Swaps in a minibinder against integration host factor subunit alpha

The target is integration host factor subunit alpha from Liberibacter, part of a bacterial DNA-bending protein. Its site is a broad, largely hydrophobic surface of helices and strands, bordered by charged side chains. Nothing here is measured at the bench: both structures and outcomes are computed.

Target sequence: MNKALTRADLVKSISKKFDITMKDSSSFVNMVFDEICDSAIRGEKVKISSFATFNVRDKKARIGRDPKSGQSFEITPRRVITFKASNVLKKKIMDAFDKDKLRE

Starting binder, 82 residues: SKSPAEVFAEEFEKRYKNGEPIGAYGAMFYLLYIIYEEADPDSKKAKKAKKILDKIVNAIYNDPDGEVEIDLEDIAEVFFEQ

A model of the two together, with the target as the first chain:
Amino acid sequence: MNKALTRADLVKSISKKFDITMKDSSSFVNMVFDEICDSAIRGEKVKISSFATFNVRDKKARIGRDPKSGQSFEITPRRVITFKASNVLKKKIMDAFDKDKLRE
Amino acid sequence: SKSPAEVFAEEFEKRYKNGEPIGAYGAMFYLLYIIYEEADPDSKKAKKAKKILDKIVNAIYNDPDGEVEIDLEDIAEVFFEQ
Repeated sequence: MNKALTRADLVKSISKKFDITMKDSSSFVNMVFDEICDSAIRGEKVKISSFATFNVRDKKARIGRDPKSGQSFEITPRRVITFKASNVLKKKIMDAFDKDKLRE
Repeated sequence: SKSPAEVFAEEFEKRYKNGEPIGAYGAMFYLLYIIYEEADPDSKKAKKAKKILDKIVNAIYNDPDGEVEIDLEDIAEVFFEQ
């Protein structure tokens, strides 16, 4: 029997982690699910100062092909989210990695 | 001692608890961590979440000036698969 982590499981976890109501936790989780759908449709930029920068890039379909034969085909479109950590976050991660190395 | 994914999660938690505005994308990556942490580690969902998180960590160490590109389809598979 599969015990897949459900949307409701996420709501419970967030409520516990942040000591907030189930209603507020549901809003947090719904915001994420809604944004995944919205990004799949439109693509928007988001910058979180001193933490990370997120961009959505639309890698659109391209018509690749041999113009001599006249044959063409479509290269499949896709959408990516780019992530770039701020320098503050990178330093914290690099410091943690050094400690993990000593644990090996 | 903390993994790089734990450091990311702790920084997000700190900002959220301080009442700082959160973005949907920061919350999205935080939920990827929660899925990795709490789902059955043998599940497809947890394995996919781990692959995405590992890609982020590896890019930070190996290409500190670069951006990590993550296919939205891969993220959607983690969140919307049963």

At the start, the binder's first helix lies against target Phe18, Phe51 and Ile93, and its second spans target Ile14, Val32 and Phe54. A short binder strand pairs with the backbone of target Ile81 and Phe83, and the fourth helix covers target Phe33 and Ile36. Each step is made on the best design so far, the incumbent, and compared with it.

Step 1. With P4I, V7E and G26D, the binder's predicted hold on the target loosens. Binder Pro4 and Val7 normally rest on target Ile93, and Gly26 lies near target Ile48 and Phe54. The variant cannot be placed reliably. Carboxylates in such greasy surroundings are a plausible cause, but no swap is isolated.

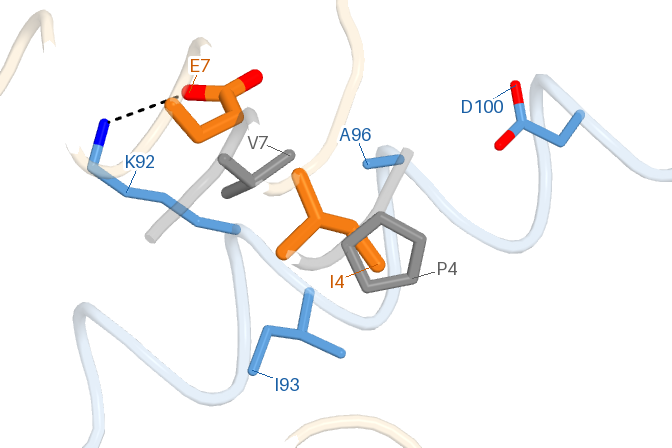
V7E and P4I near target Lys92, Ile93 and Ala96, with old side chains gray, new ones orange and target residues blue. Here and below, any dashes link polar atoms that lie close in one sampled model; the discussion ignores those that don't recur across predictions.

Step 2. Under V7I, F8I and A39L, modelled binding is worse. In the incumbent, binder Val7 meets target Ile93, Phe8 sits among target Phe51, Phe83 and Leu89, and Ala39 touches target Leu5. Losing the aromatic ring may matter, though the new arrangement is too uncertain to tell.

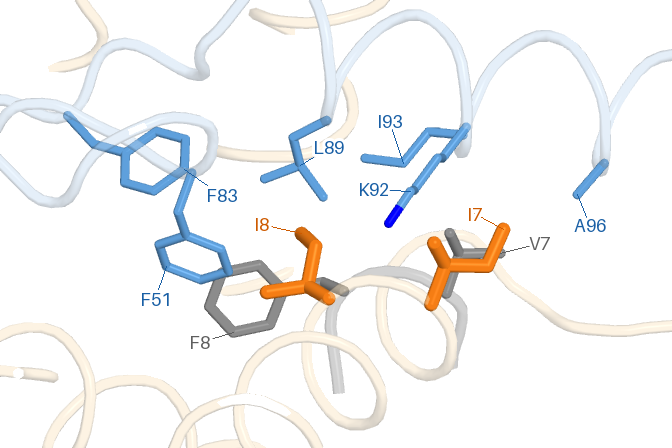
F8I and V7I near target Phe51, Phe83, Leu89 and Ile93.

Step 3. In the A27F variant, predicted recognition of the target is about equal to the incumbent's. The alanine reaches only target Phe28, while the ring adds target Ile14, Phe18 and Val32. Binder Phe12 and Leu31 lose target Phe28, so the ring may simply trade one set of contacts for another.

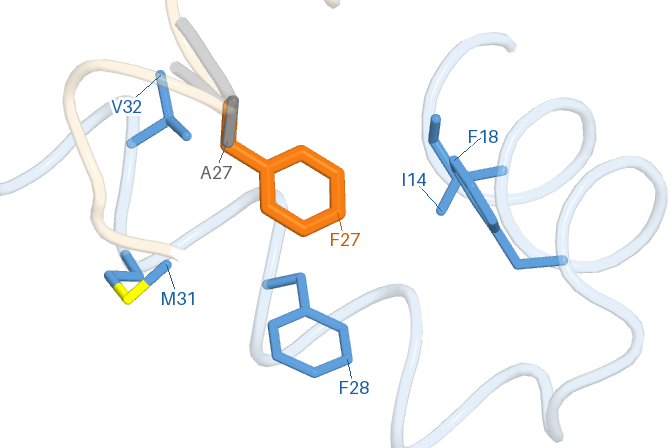
A27F among target Ile14, Phe18, Phe28 and Val32.

Step 4. As far as binding the target goes, Y16R is predicted to be detrimental. Binder Tyr16 lies against target Phe18 and Phe28, and with arginine the complex has no dependable geometry. This aromatic patch probably prefers an uncharged, hydrophobic partner.

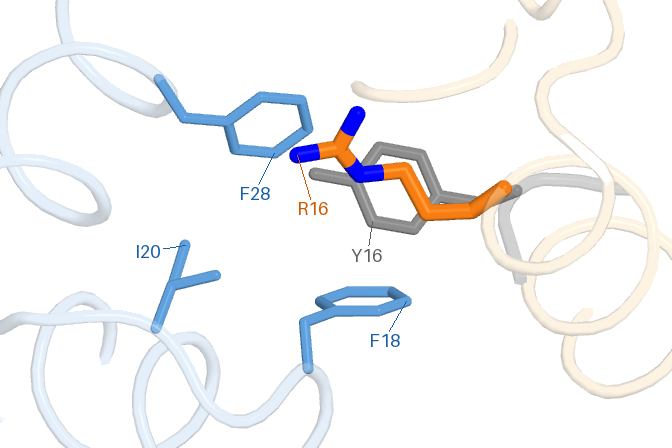
Y16R beside target Phe18, Ile20 and Phe28.

Step 5. With A24G, the modelled hold is essentially unchanged. The alanine methyl leans on target Met31 and Glu35, which glycine only grazes, and binder Tyr25 gains packing against target Ser39. The methyl appears dispensable.

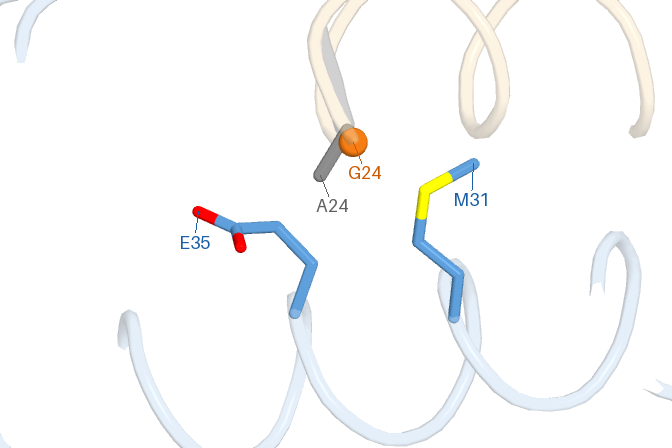
A24G beside target Met31 and Glu35.

Step 6. Under A24M, K45W and F79V, predicted binding is far worse. Beforehand, binder Ala24 meets target Met31 and Glu35, Lys45 meets target Leu5, and Phe79 covers target Val32, Phe33 and Ile36. No trustworthy placement emerges afterward. Crowding from the larger side chains, or a hollow left by valine, could be responsible.

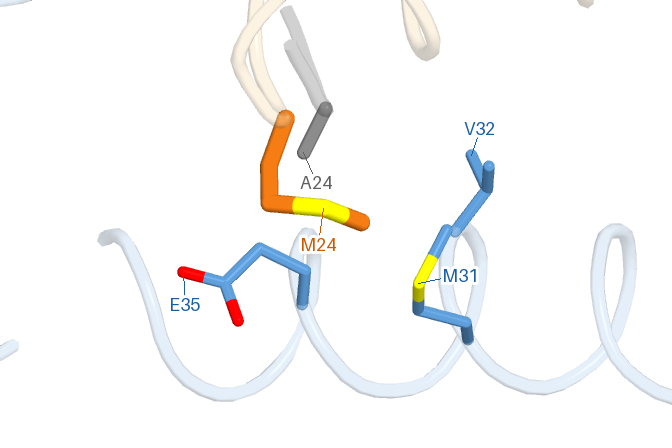
A24M beside target Met31, Val32 and Glu35.

Step 7. In the R15A, Y16L and Y25L variant, computed recognition roughly matches the incumbent's. Binder Arg15 gives up hydrogen bonds to the backbone of target Ser49 and Ser50, and Tyr25 those to target Glu35 and Ser39. Yet binder Leu16 still covers target Phe18 and Phe28, and Leu25 keeps target Val46, Phe54, Val56 and Ile81. Hydrophobic coverage seems to count for more here than those polar links.

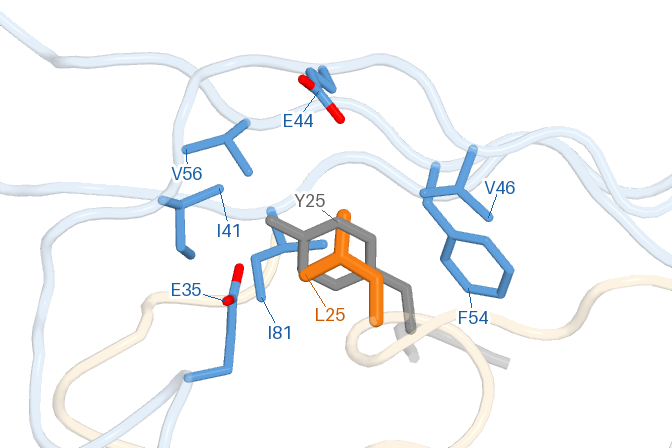
Y25L among target Glu35, Val46, Phe54, Val56 and Ile81.

Step 8. For predicted binding, E38L is about neutral. Binder Glu38 exchanges its hydrogen bond to target Ser13 for a leucine contact with target Leu5, apparently an even trade. The starting design is still the incumbent.

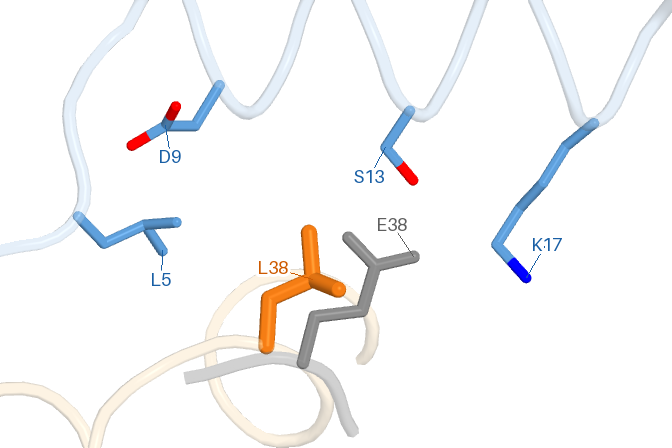
E38L near target Leu5, Ser13 and Lys17.

Step 9. With I22V, the predicted hold tightens. Binder Ile22 presses on target Phe28, whereas the shorter valine only brushes target Ile48, Phe51 and Phe54. Binder Pro21 now meets target Ile48, and Asp65 forms a salt bridge with target Lys90. Valine's own contacts do not explain the gain; perhaps the loop settles more easily. This variant becomes the incumbent.

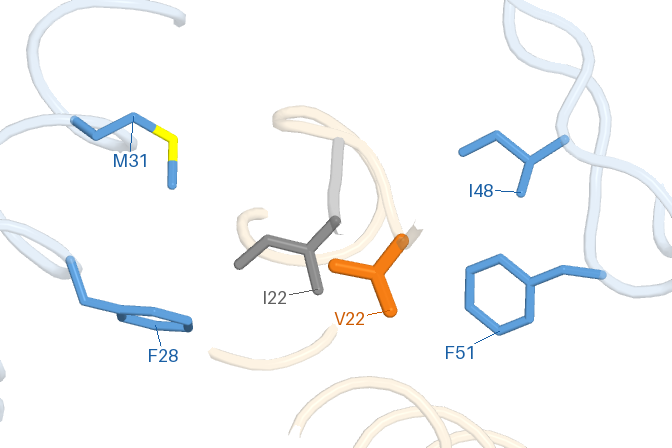
I22V near target Phe28, Ile48 and Phe51.

Step 10. Under Y16I, A27F and A39S, modelled binding is worse. Binder Ile16 keeps target Phe18 but loses Phe28. Binder Phe27 extends to target Ile14 and Val32, and binder Ser39 replaces packing against target Leu5 with a hydrogen bond to its backbone. Thinner cover of the aromatic patch may be the cost, though the swaps are not separated.

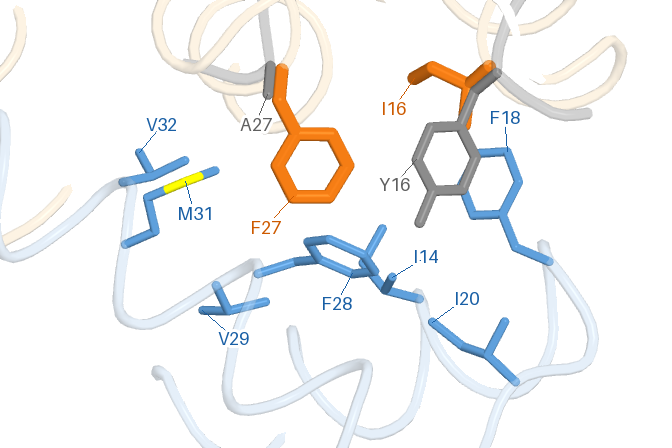
A27F and Y16I among target Ile14, Phe18, Phe28 and Val32.

Step 11. In the E13A, F29V and P64T variant, predicted recognition is poorer than the incumbent's. Binder position 13 still touches target Phe18. Binder Phe29 spans target Phe54, Ile81 and Phe83, but valine reaches only Phe54, and Thr64 lacks the proline's backbone hydrogen bond to target Lys90. Either loss could account for the drop.

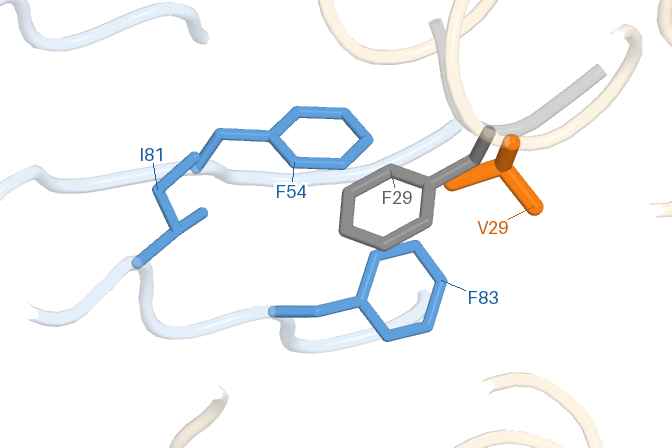
F29V facing target Phe54, Ile81 and Phe83.

Step 12. As far as modelled binding goes, A24S, A39S and A76K together are beneficial. Binder Ser24 stays against target Glu35. Binder Ser39 meets target Ala4 and hydrogen-bonds to the backbone of target Leu5, which alanine's methyl cannot do. Binder Lys76 lies along target Ile36, scarcely reached before, and Glu38 gains a salt bridge with target Lys17. The credit cannot be divided, and all three swaps carry forward.

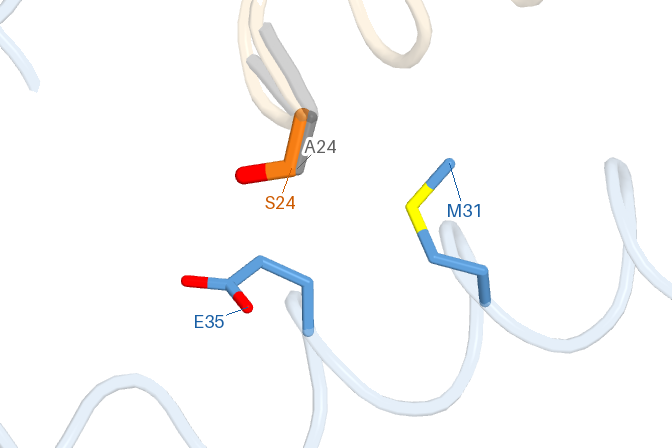
A24S beside target Met31 and Glu35.

Step 13. With I34L, the computed hold is about unchanged. Leucine retains target Leu10 and Lys17 and adds Ile14, while binder Ser24 slips off target Glu35. Either isomer seems to suit this helix face, and the incumbent stays.

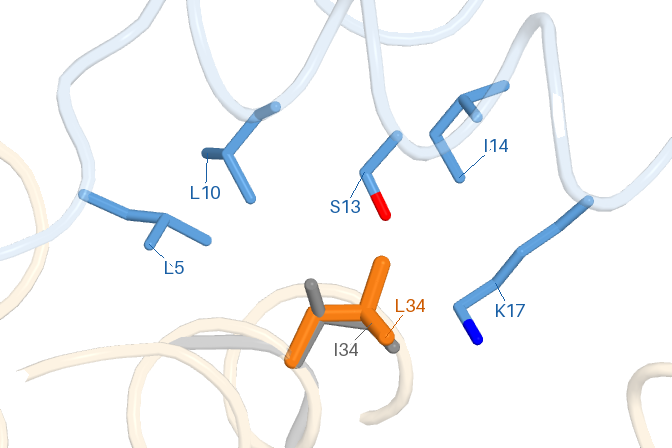
I34L against target Leu10, Ile14 and Lys17.

Step 14. Under V22I, S24A and I34L, predicted binding is worse. Binder Ile22 only skims target Phe28 and Ile48, Ala24 keeps target Glu35, and Leu34 trades target Leu10 for Ile14. Binder Pro21 loses target Ile48. Since I34L alone is neutral, suspicion falls on the two reversions, in keeping with the earlier gain from valine.

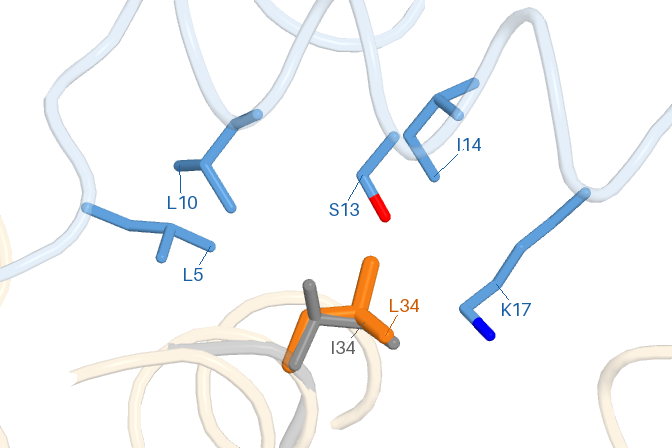
I34L near target Leu10, Ser13, Ile14 and Lys17.

Step 15. In the K14Y, V22R and E69V variant, modelled recognition falls below the incumbent's. Binder Tyr14 removes a like charge near target Lys92, but neither it nor binder Arg22 finds a lasting partner. Binder Val69 keeps target Val80 and forfeits the salt bridge to target Lys59. That loss, or a charge near hydrophobic target Ile48, may outweigh any relief from repulsion.

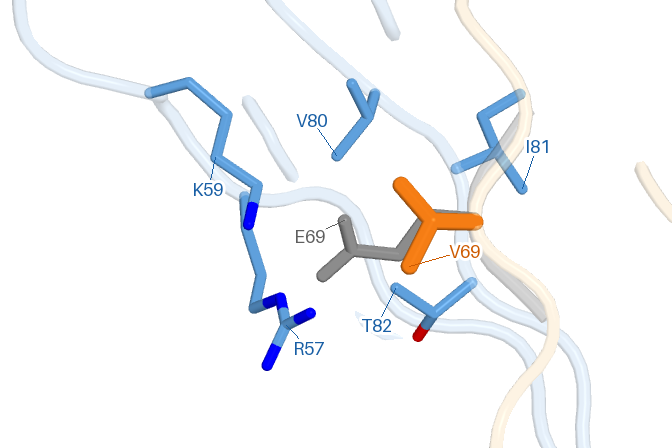
E69V near target Arg57, Lys59 and Val80.

Step 16. Where binding is concerned, Y61F is predicted to be roughly neutral. Binder Tyr61 touches target Met94, and without the hydroxyl the ring also meets target Ile93 and Phe97. Binder Asp65 loses its backbone hydrogen bond to target Lys84, possibly cancelling the benefit. The swap is not kept.

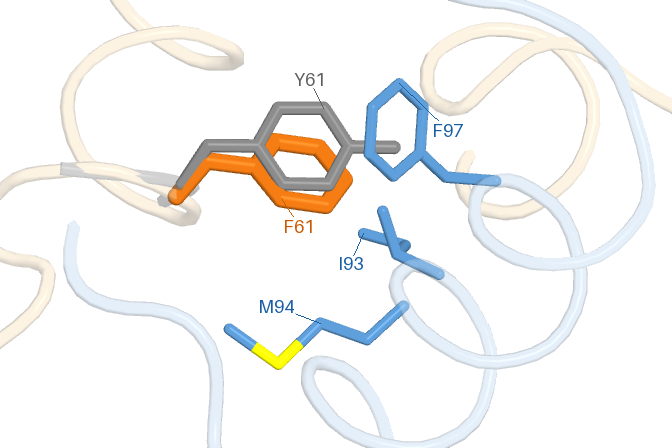
Y61F against target Ile93, Met94 and Phe97.

Step 17. With F29V, I34F and F79W, the predicted hold loosens greatly. Binder Val29 hardly reaches target Phe54 and leaves target Ile81 and Phe83. Binder Phe34 shifts from target Lys17 toward Ser13 and Ile14, while binder Trp79 keeps target Phe33 but abandons Val32 and Ile36 for Leu10. A gap over the strands plus extra bulk against the helices may spoil the fit.

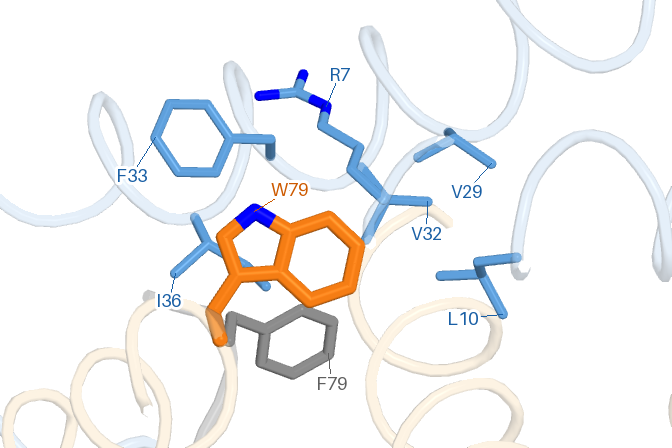
F79W among target Leu10, Val32, Phe33 and Ile36.

Step 18. Under A27F, I34L and S43T, modelled binding is better. Binder Phe27 adds target Ile14 and Val32 to Phe28, and binder Leu34 also gains target Ile14. Binder Thr43 extends from target Ala4 to Asn2 and Lys3. A27F and I34L are each neutral alone in earlier steps, so the gain may come from threonine or from the combination. All three enter the incumbent.

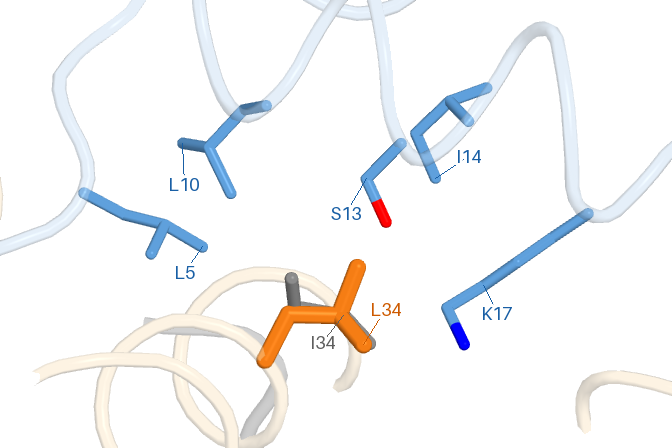
I34L beside target Leu10, Ile14 and Lys17.

Step 19. In the A5I, Y25L and D42N variant, predicted recognition is about level with the incumbent's. Binder position 5 still has no stable partner, and position 42 remains at the fringe of target Asn2. Binder Leu25 loses the hydrogen bond to target Glu35 but keeps target Phe54, Val56 and Ile81 and adds Ile41 and Val46, again suggesting that hydrophobic filling suffices. The incumbent stays.

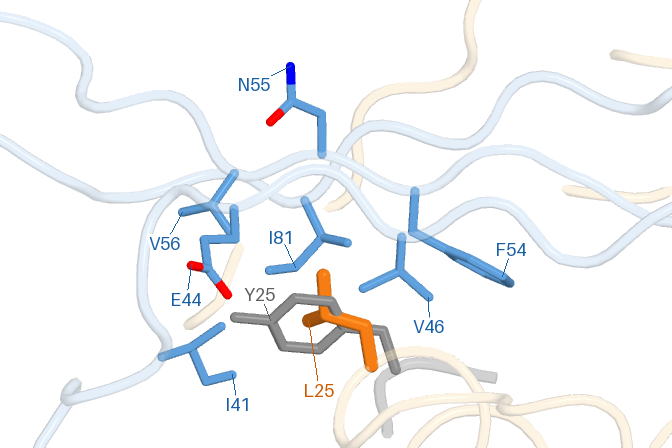
Y25L among target Ile41, Val46, Phe54, Val56 and Ile81.

The best design overall comes from step 18. It carries I22V, A24S, A27F, I34L, A39S, S43T and A76K, and is predicted to bind far better than the start, with a confidently modelled interface.

Final binder: SKSPAEVFAEEFEKRYKNGEPVGSYGFMFYLLYLIYEESDPDTKKAKKAKKILDKIVNAIYNDPDGEVEIDLEDIKEVFFEQ

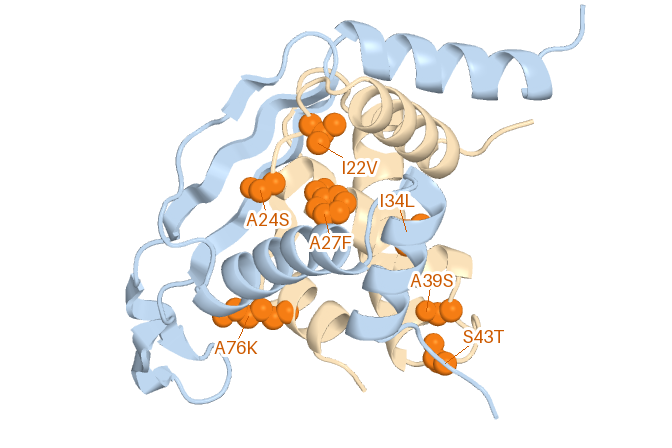
The final complex, with the target pale blue, the binder pale orange and side chains that differ from the start as orange spheres.

For this target, the predictions favor broad, closely fitted hydrophobic coverage. Binder position 16 should cover target Phe18 and Phe28, and position 25 should fill the space by target Phe54, Val56 and Ile81; tyrosine or leucine serves at either. Phenylalanine appears preferred at binder position 29, over the target's strands, and at 79, against target Phe33 and Ile36, although both are replaced only alongside other swaps. Binder Phe27 and Leu34 fit around target Ile14, and valine outperforms isoleucine at binder position 22.

Around that core, the favored design keeps its strand paired with target Ile81 and Phe83, with binder Glu69 and Asp71 facing target Arg57, Lys59 and Arg78. Small hydroxyl side chains at binder positions 39 and 43 meet the target's N-terminal loop, and binder Lys76 reaches target Ile36 and Ser39, each arriving as part of a group. The predictions argue against arginine at binder position 16 and, less directly, against new charges at 7, 22 or 26, smaller side chains at 8 or 29, and resizing Phe79. Extra contacts alone do not assure better predicted binding, since they often come with losses elsewhere.